Student: What is the starting design, and how does it sit on its target?

The target, a DUF2694 domain-containing protein from Mycobacteriaceae: MAAQTYIEASRDAALVVEVDPWGAVIRVQLEREVTRSWDAGTLGERIVRLYRLAALRGRCDERERMNEDGADLAPSAAYPSRGEIDEYRRTIDF

The starting design, a 94-residue minibinder: GKITFRLSKDQSEKLKKLFLKYLDSDSEEERNKIALEILKILANAEVTIDDDPDDVVAAPALFKDKDGETVLGLKVVKKDGNDIGAIPIYLKIV

Predicted complex (target, then binder):
Amino acid sequence: MAAQTYIEASRDAALVVEVDPWGAVIRVQLEREVTRSWDAGTLGERIVRLYRLAALRGRCDERERMNEDGADLAPSAAYPSRGEIDEYRRTIDF
Amino acid sequence: GKITFRLSKDQSEKLKKLFLKYLDSDSEEERNKIALEILKILANAEVTIDDDPDDVVAAPALFKDKDGETVLGLKVVKKDGNDIGAIPIYLKIV
């Protein structure tokens, strides 16, 4: 079984970010067209936003995993709910 | 073709710090500087190009465009070792 990672992408997959469960980016992938279409500020911002979405998913999965094993962790800043992740995903409009 | 940046453990940790700093910043000027630091890390990452149509090798690098702006690009050389020059792929810094 491969190690768990979290992948998030822009709508047309022109930018893809892969994050480990602890919030470290291990891979960034982009189409060549992005280098002609997006300025550096836009690219940096979009990388950060996909990173955050992927990292939040990892923390939510970890909370659910621990609760399946008998912990009783409520949603918090460190462990977001699925609803909070869905709200953040809606802001990803690229 | 897709351009894939693969981060070492050290690079991933540096990016995580920059991402958190970016998310906490109230200043557009500071966020622009952090975006450049993010691109500098990508410029030193291991790069592969999927679906490369020619026998070329590409490495990321920072370039100055004709207006003097710093951009992330790719330095491209043929696999046979003959350097035919760089083919920059620009990301304009706003």

Tutor: The binder's first strand pairs with the target's strand from Ile26 to Leu30. Its first helix lays Phe19, Tyr22 and Leu23 against a target helix around Val48, while its tail lies near the target's Thr35 and Ala40. All structures and binding changes here are computed predictions, not measurements.

Student: The first trial mutates binder Leu23 to Glu and Ala86 to Arg. What happens?

Tutor: The pair is predicted to weaken binding, so the starting sequence remains the working design. Leu23 rests on the target's Val48 and Arg52, whereas Glu only grazes its Tyr51 and Arg52. Position 86 makes no lasting contact either way. Lost hydrophobic packing may matter, but the mutations aren't separated.

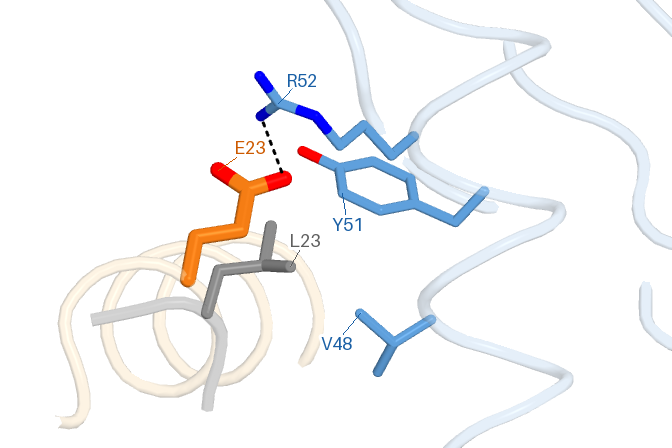
Leu23 to Glu near target Val48, Tyr51 and Arg52, with the old side chain gray, the new one orange and target residues blue. Throughout, dashed lines are the polar contacts of just the one model drawn; some don't hold up in repeat predictions, and the text doesn't count them.

Student: What about Ile3 to Val with Ile38 to Phe?

Tutor: Predicted binding is about the same, and neither stays. The shorter Val3 keeps the backbone hydrogen bond to target Leu30 but loses packing against Leu30 and Arg32. Phe38, in the binder's second helix, gains packing on target Gly44 and Val48, so the effects may cancel.

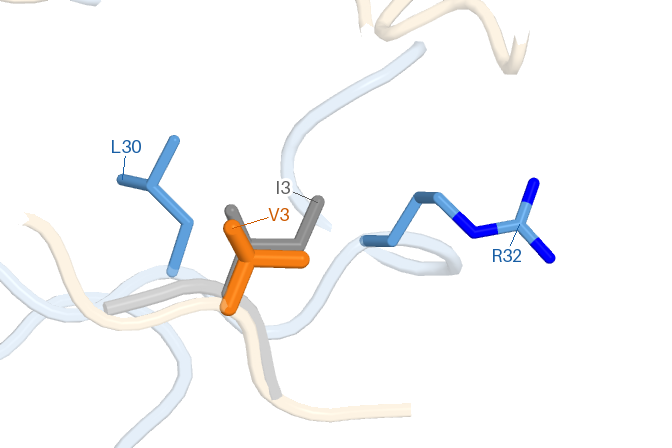
Ile3 to Val beside target Leu30 and Arg32.

Student: And Leu7 to Glu with Leu91 to Phe?

Tutor: Predicted binding hardly changes, though the pose shifts, and both are dropped. Glu7 gives up packing on target Ile26 and Arg27 but keeps the backbone bond to Ile26, which needs no particular side chain. In the tail, Phe91 trades target Thr35 and Leu43 for Gly44.

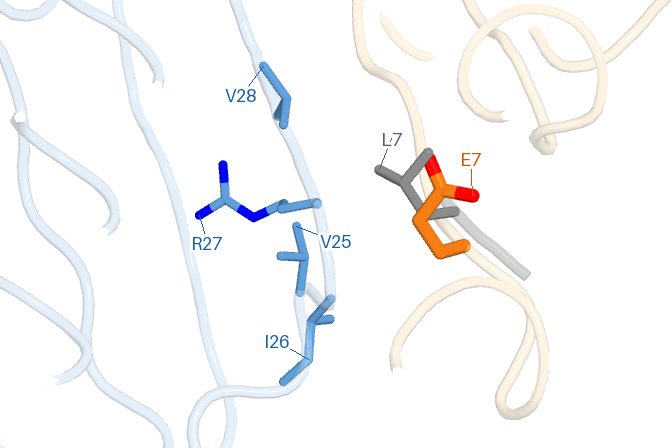
Leu7 to Glu beside target Val25, Ile26, Arg27 and Val28.

Student: How do Pro60 to Met and Val94 to Gln fare?

Tutor: They give a better predicted binder, which becomes the working design. Position 60 has no stable target contact before or after, and Gln94 loses valine's contact with target Asp39. Binder Ile87 now packs against target Arg32, but the contacts don't really explain the gain.

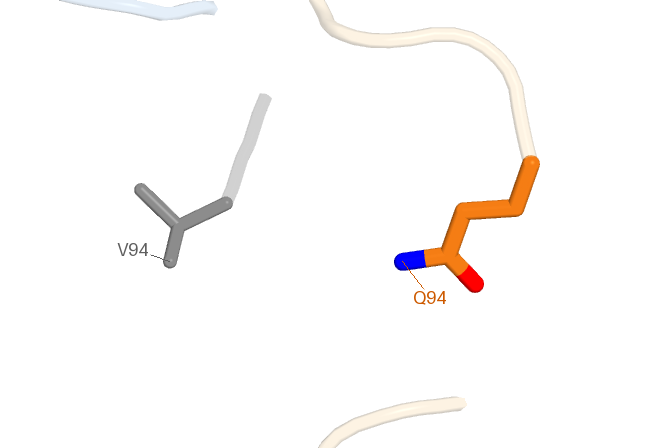
Val94 to Gln, with the old binder laid onto the new pose and no target residue close enough to draw.

Student: What follows from Lys16 to Thr, Asp55 to Pro and Ile84 to Leu?

Tutor: Binding is about as likely as before, by the model, so none is kept. Lys16 touches target Gly23 and hydrogen-bonds to the backbone of Trp22. The shorter Thr bonds to target Val25's backbone instead and packs on Ala24 and Tyr51, perhaps an even trade. Positions 55 and 84 make no lasting contact.

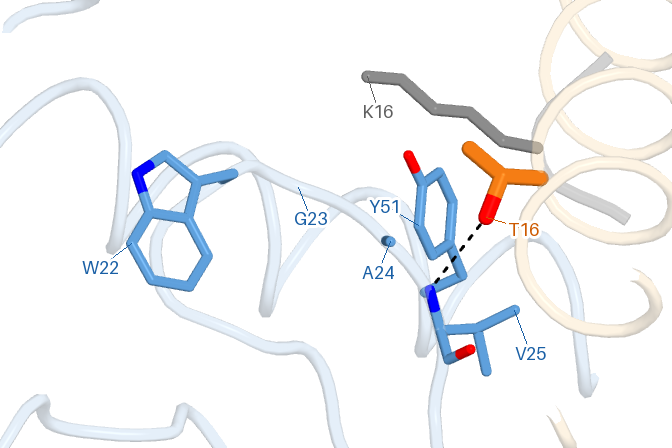
Lys16 to Thr near target Trp22, Gly23, Ala24, Val25 and Tyr51.

Student: Suppose Phe5 goes to Arg and Leu7 to Lys?

Tutor: That is predicted to weaken binding severely and is discarded. The original strand residues cover the target's Ile26, Arg27, Val28 and Leu30, but the variant cannot be placed reliably. Two positive charges probably suit this largely hydrophobic strip poorly, especially beside Arg27.

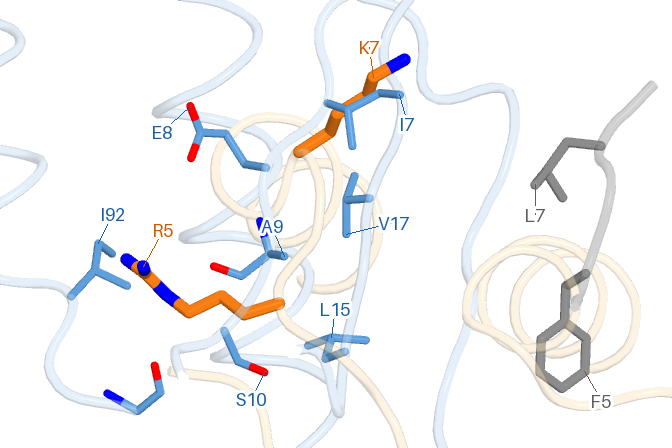
Phe5 to Arg and Leu7 to Lys, with the variant laid onto the earlier design's pose, near target Ile7, Glu8, Ala9, Ser10, Leu15, Val17, Ile92 and Phe94.

Student: What about Lys16 to Thr, Tyr22 to Phe and Leu23 to Glu?

Tutor: This is a better predicted binder, and all three enter the working design. Phe22, lacking tyrosine's hydroxyl, keeps target Glu45 and Val48 and adds Gly44, whose missing side chain leaves room for a ring. Glu23 packs on target Val48 and forms a salt bridge with Arg52, while Thr16 makes only glancing contacts. Glu23 also appeared in a poorer variant, so its value may depend on its companions.

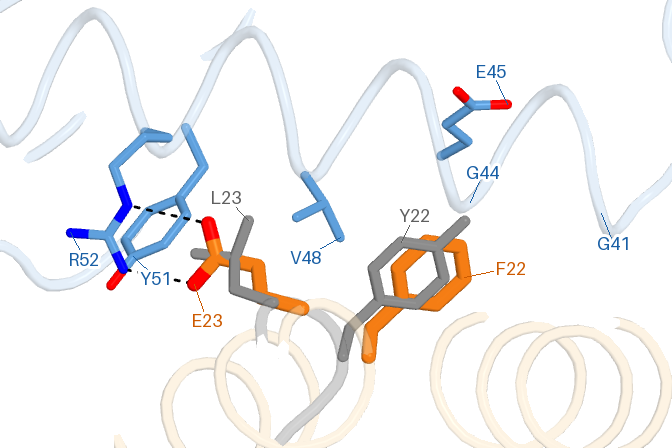
Tyr22 to Phe and Leu23 to Glu against target Gly41, Gly44, Glu45, Val48, Tyr51 and Arg52.

Student: Then Phe5 to Leu with Glu23 to Met?

Tutor: The variant is much less likely to bind, by the model, and is set aside. Leu5 still reaches target Val28 but misses Leu30. Met23 packs on target Val48, Tyr51 and Arg52, yet cannot form the salt bridge. Either loss could contribute.

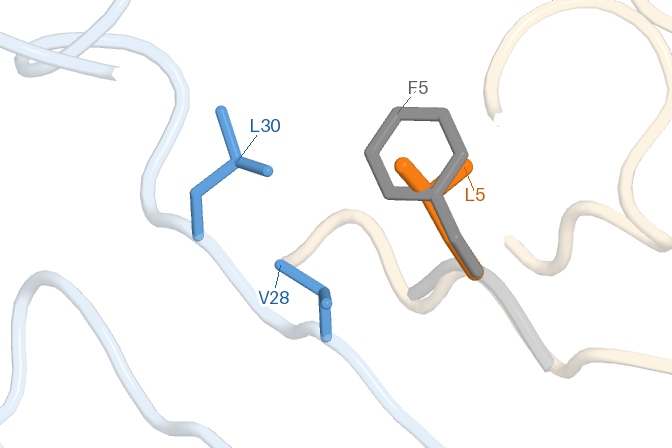
Phe5 to Leu beside target Val28 and Leu30.

Student: How about Phe19 to His and Ile87 to Val?

Tutor: Predicted binding weakens sharply, so the working design stands. Phe19 spans the target's Val25, Ile47, Val48 and Tyr51. The smaller, more polar His retains only Val48 and Tyr51, probably a poor match for this hydrophobic patch. Val87 also largely loses touch with target Arg32.

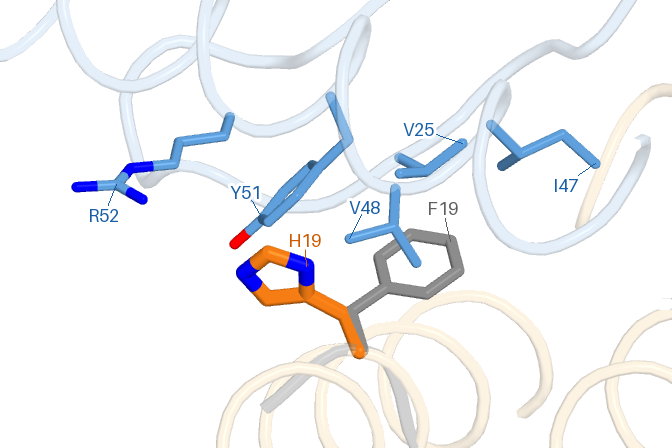
Phe19 to His among target Val25, Ile47, Val48, Tyr51 and Arg52.

Student: And Leu15 to Asp with Ile87 to Lys?

Tutor: They make a poorer predicted binder and aren't kept. In the first helix, Asp15 only brushes target Val25, where Leu packed. Lys87 likewise loosens contact with target Arg32. A charge beside a hydrophobic residue and two like charges together are both plausible costs.

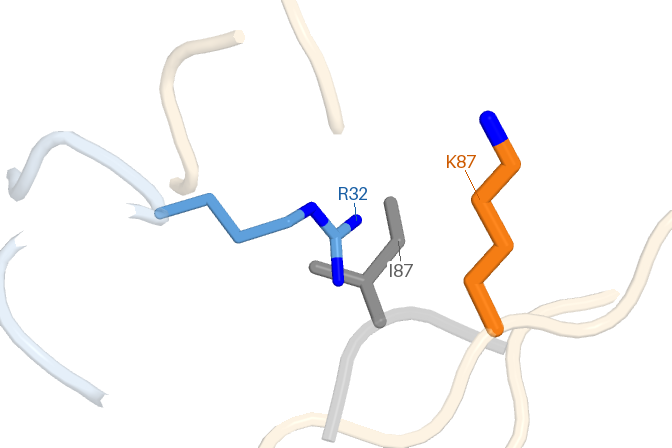
Ile87 to Lys near target Arg32, with the old binder laid onto the new pose.

Student: What do Leu20 to Lys and Ile38 to Val do?

Tutor: They are predicted to weaken binding and are left behind. Leu20 merely skims target Tyr51 and Arg52, and Lys skims only Tyr51. Val38 loses a faint contact with target Val48. Binder Phe5 and Leu42 also come off target Val28, so the harm may be indirect.

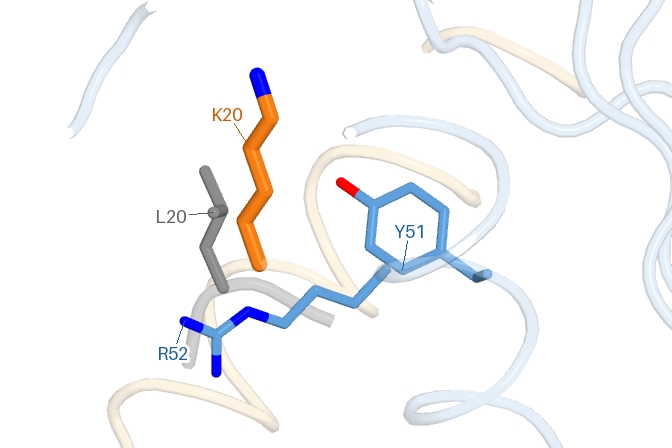
Leu20 to Lys near target Tyr51 and Arg52.

Student: What if Leu15 becomes Ser and Phe19 becomes Trp?

Tutor: That is a far poorer predicted binder, so neither stays. Ser15 no longer reaches target Val25. Trp19 keeps target Ile47 and Val48 and adds Gly44, but leaves Val25 and Tyr51. Binder Phe22 also loses target Glu45 and Val48, suggesting that the bulkier ring crowds its neighbour.

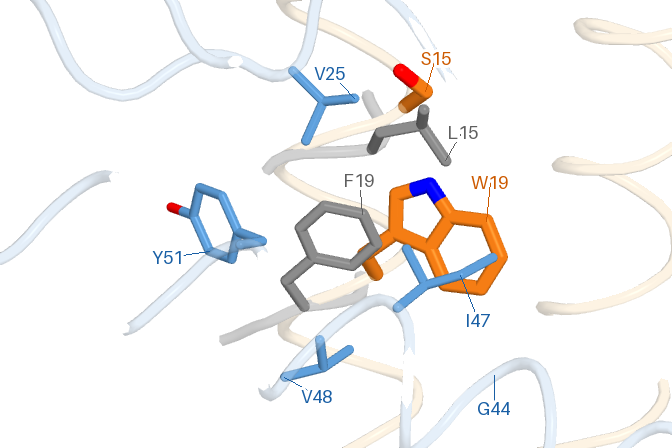
Leu15 to Ser and Phe19 to Trp near target Val25, Gly44, Ile47, Val48 and Tyr51.

Student: What about Asn82 to Thr and Tyr90 to Lys?

Tutor: These are predicted to strengthen binding, and both join the working design. In the tail, Tyr90 only brushes the target around Asp39, whereas Lys packs against that acidic residue and forms a salt bridge. Position 82 makes no lasting contact, so charge pairing is the likelier explanation, though it isn't isolated.

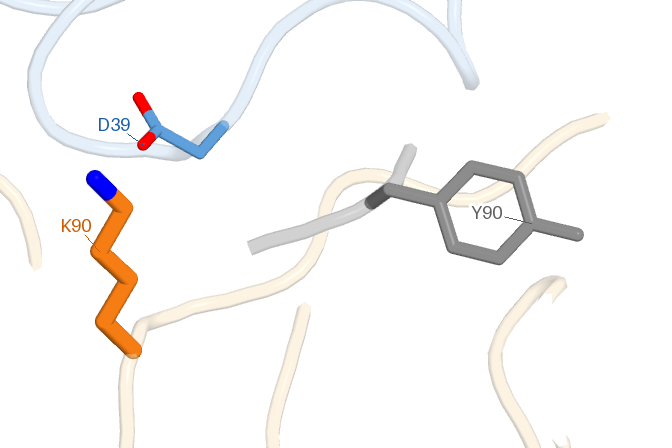
Tyr90 to Lys beside target Asp39, with the old binder laid onto the new pose.

Student: And Glu23 to Gln, Leu39 to Met and Leu42 to Met?

Tutor: Predicted binding stays roughly level, and none is adopted. Gln23 packs on target Val48 as Glu does. The working design shows no salt bridge there at this stage, so that pairing seems intermittent. In the second helix, Met39 adds target Leu43, and Met42 settles against target Val28 and Ile47. Extra contact needn't mean a predicted gain.

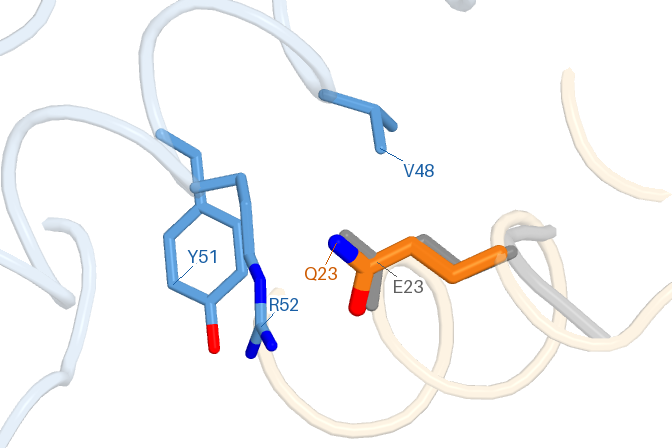
Glu23 to Gln near target Val48, Tyr51 and Arg52.

Student: How do Val76 to Ile, Ile87 to Leu and Pro88 to Ile fare?

Tutor: They make binding far less likely, by the model, and are dropped. In the working design, Ile87 now lies against target Thr35, Asp39, Ala40 and Leu43, but Leu keeps only Thr35 and Leu43. Pro88 packs on target Asp39 and forms a backbone hydrogen bond with Ala40, and Ile loses both. Position 76 stays clear of the target.

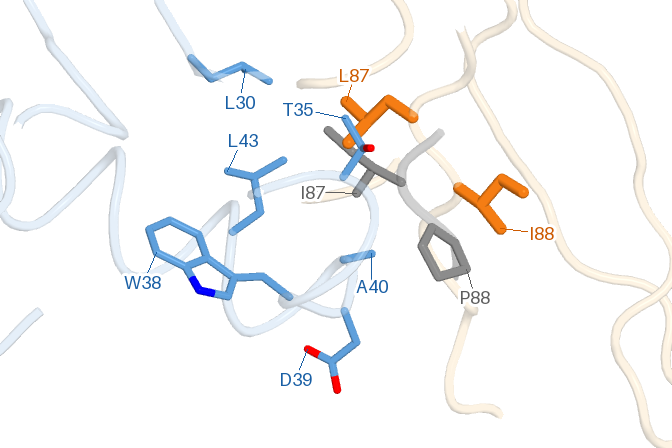
Ile87 to Leu and Pro88 to Ile near target Leu30, Thr35, Trp38, Asp39, Ala40 and Leu43.

Student: What about Phe5 to Met, Leu7 to Ala and Phe22 to Leu?

Tutor: Together they are predicted to weaken binding greatly, so none survives. The strand's backbone bonds persist, and Met5 packs on target Val28 and Leu30. However, Ala7 loses packing on target Ile26 and Arg27, while Leu22 keeps Val48 but loses Gly44 and Glu45. Strand pairing alone appears insufficient.

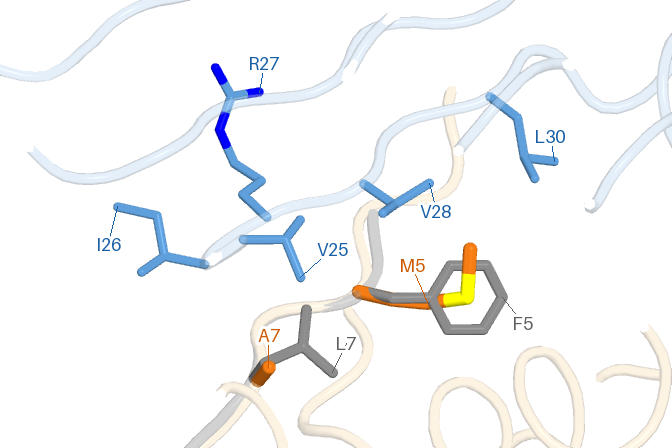
Phe5 to Met and Leu7 to Ala along target Val25, Ile26, Arg27, Val28 and Leu30.

Student: And Val76 to Ile with Ile84 to Leu?

Tutor: The pair is more likely to bind, by the model, and becomes the working design. Position 84 switches from packing on target Arg32 to backbone hydrogen bonds with Arg32 and Thr35, and binder Ala86 adds a backbone bond to Thr35. Ile76 just grazes that threonine. The binder's fifth strand may be better seated, though both mutations appeared earlier in variants that brought no gain.

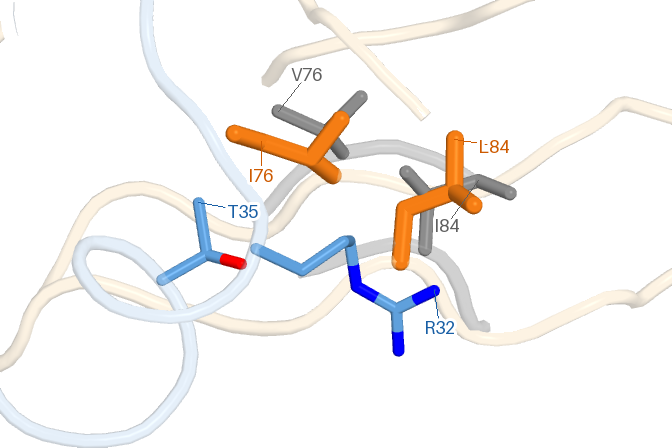
Ile84 to Leu and Val76 to Ile near target Arg32 and Thr35.

Student: What do Ile87 to Leu and Pro88 to Ile do on this background?

Tutor: They give a much poorer predicted binder and are rejected. Leu87 keeps target Leu43 but loses Asp39 and Ala40, and Ile88 again lacks the backbone bond to Ala40. Ile76 is in both designs, so the loss belongs to this pair. Branched isoleucine and rigid proline may hold the backbone in a fitting shape.

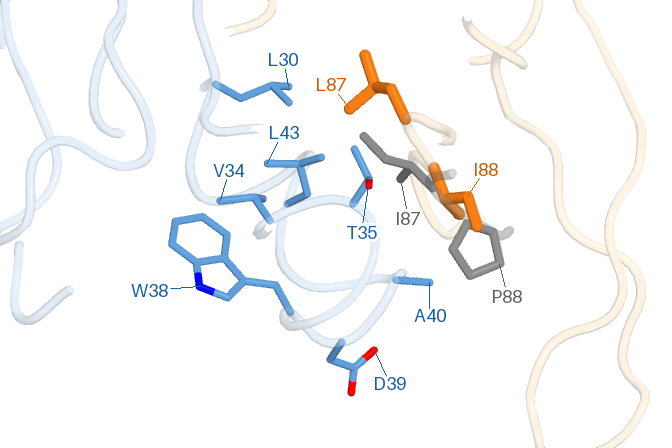
Ile87 to Leu and Pro88 to Ile near target Leu30, Val34, Thr35, Trp38, Asp39, Ala40 and Leu43.

Student: And Arg6 to His with Pro88 to Glu?

Tutor: Predicted binding weakens markedly, and neither is kept. His6 eases a like-charge encounter with target Arg27 but loses the packing there. Glu88 loses the contacts with target Asp39 and Ala40, perhaps partly through repulsion from Asp39. Every proline replacement here loses that backbone bond, though always alongside another mutation.

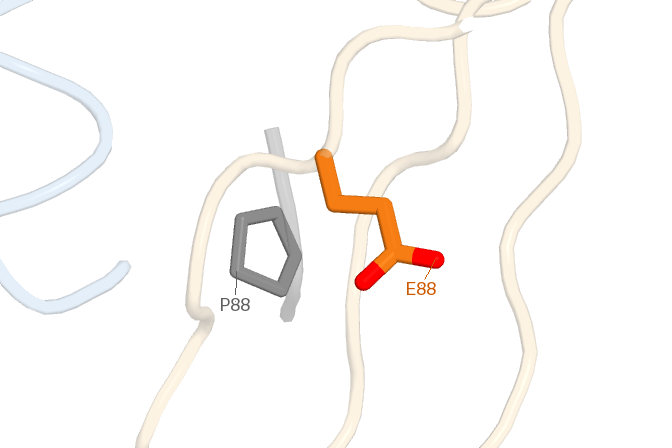
Pro88 to Glu, with the old binder laid onto the new pose and no target residue close enough to draw.

Student: Which design comes out best overall?

Tutor: The one carrying Thr16, Phe22, Glu23, Met60, Ile76, Thr82, Leu84, Lys90 and Gln94. It is a far better predicted binder than the start, with a confidently modelled interface.

Its sequence is: GKITFRLSKDQSEKLTKLFLKFEDSDSEEERNKIALEILKILANAEVTIDDDPDDVVAAMALFKDKDGETVLGLKIVKKDGTDLGAIPIKLKIQ

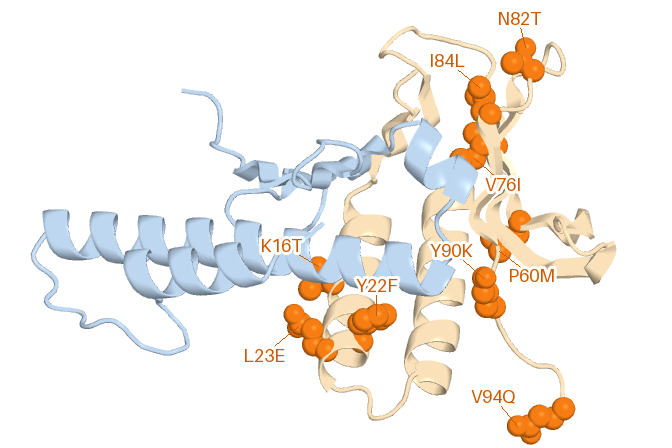
The final complex, with the target pale blue, the binder pale orange and side chains that differ from the start as orange spheres.

Student: So what does this target want from a binder?

Tutor: The predictions favor three contact regions. First, binder positions 3, 5 and 7 pair through their backbones with target Leu30, Val28 and Ile26, preferably with Phe at 5. Second, Phe19 and Phe22 cover the largely hydrophobic surface around target Val48, with Glu23 near Arg52, although Gln seems tolerated. Third, binder positions 84 and 86 make backbone bonds around target Thr35, Ile87 and Pro88 fit against Asp39 and Ala40, and Lys90 offers a positive charge beside Asp39.

They disfavor positive charges at 5 and 7 together, His or Trp at 19, small polar residues at 15, and replacing Ile87 or Pro88. Since the mutations come in groups, these preferences are firmer for each region than for any single residue.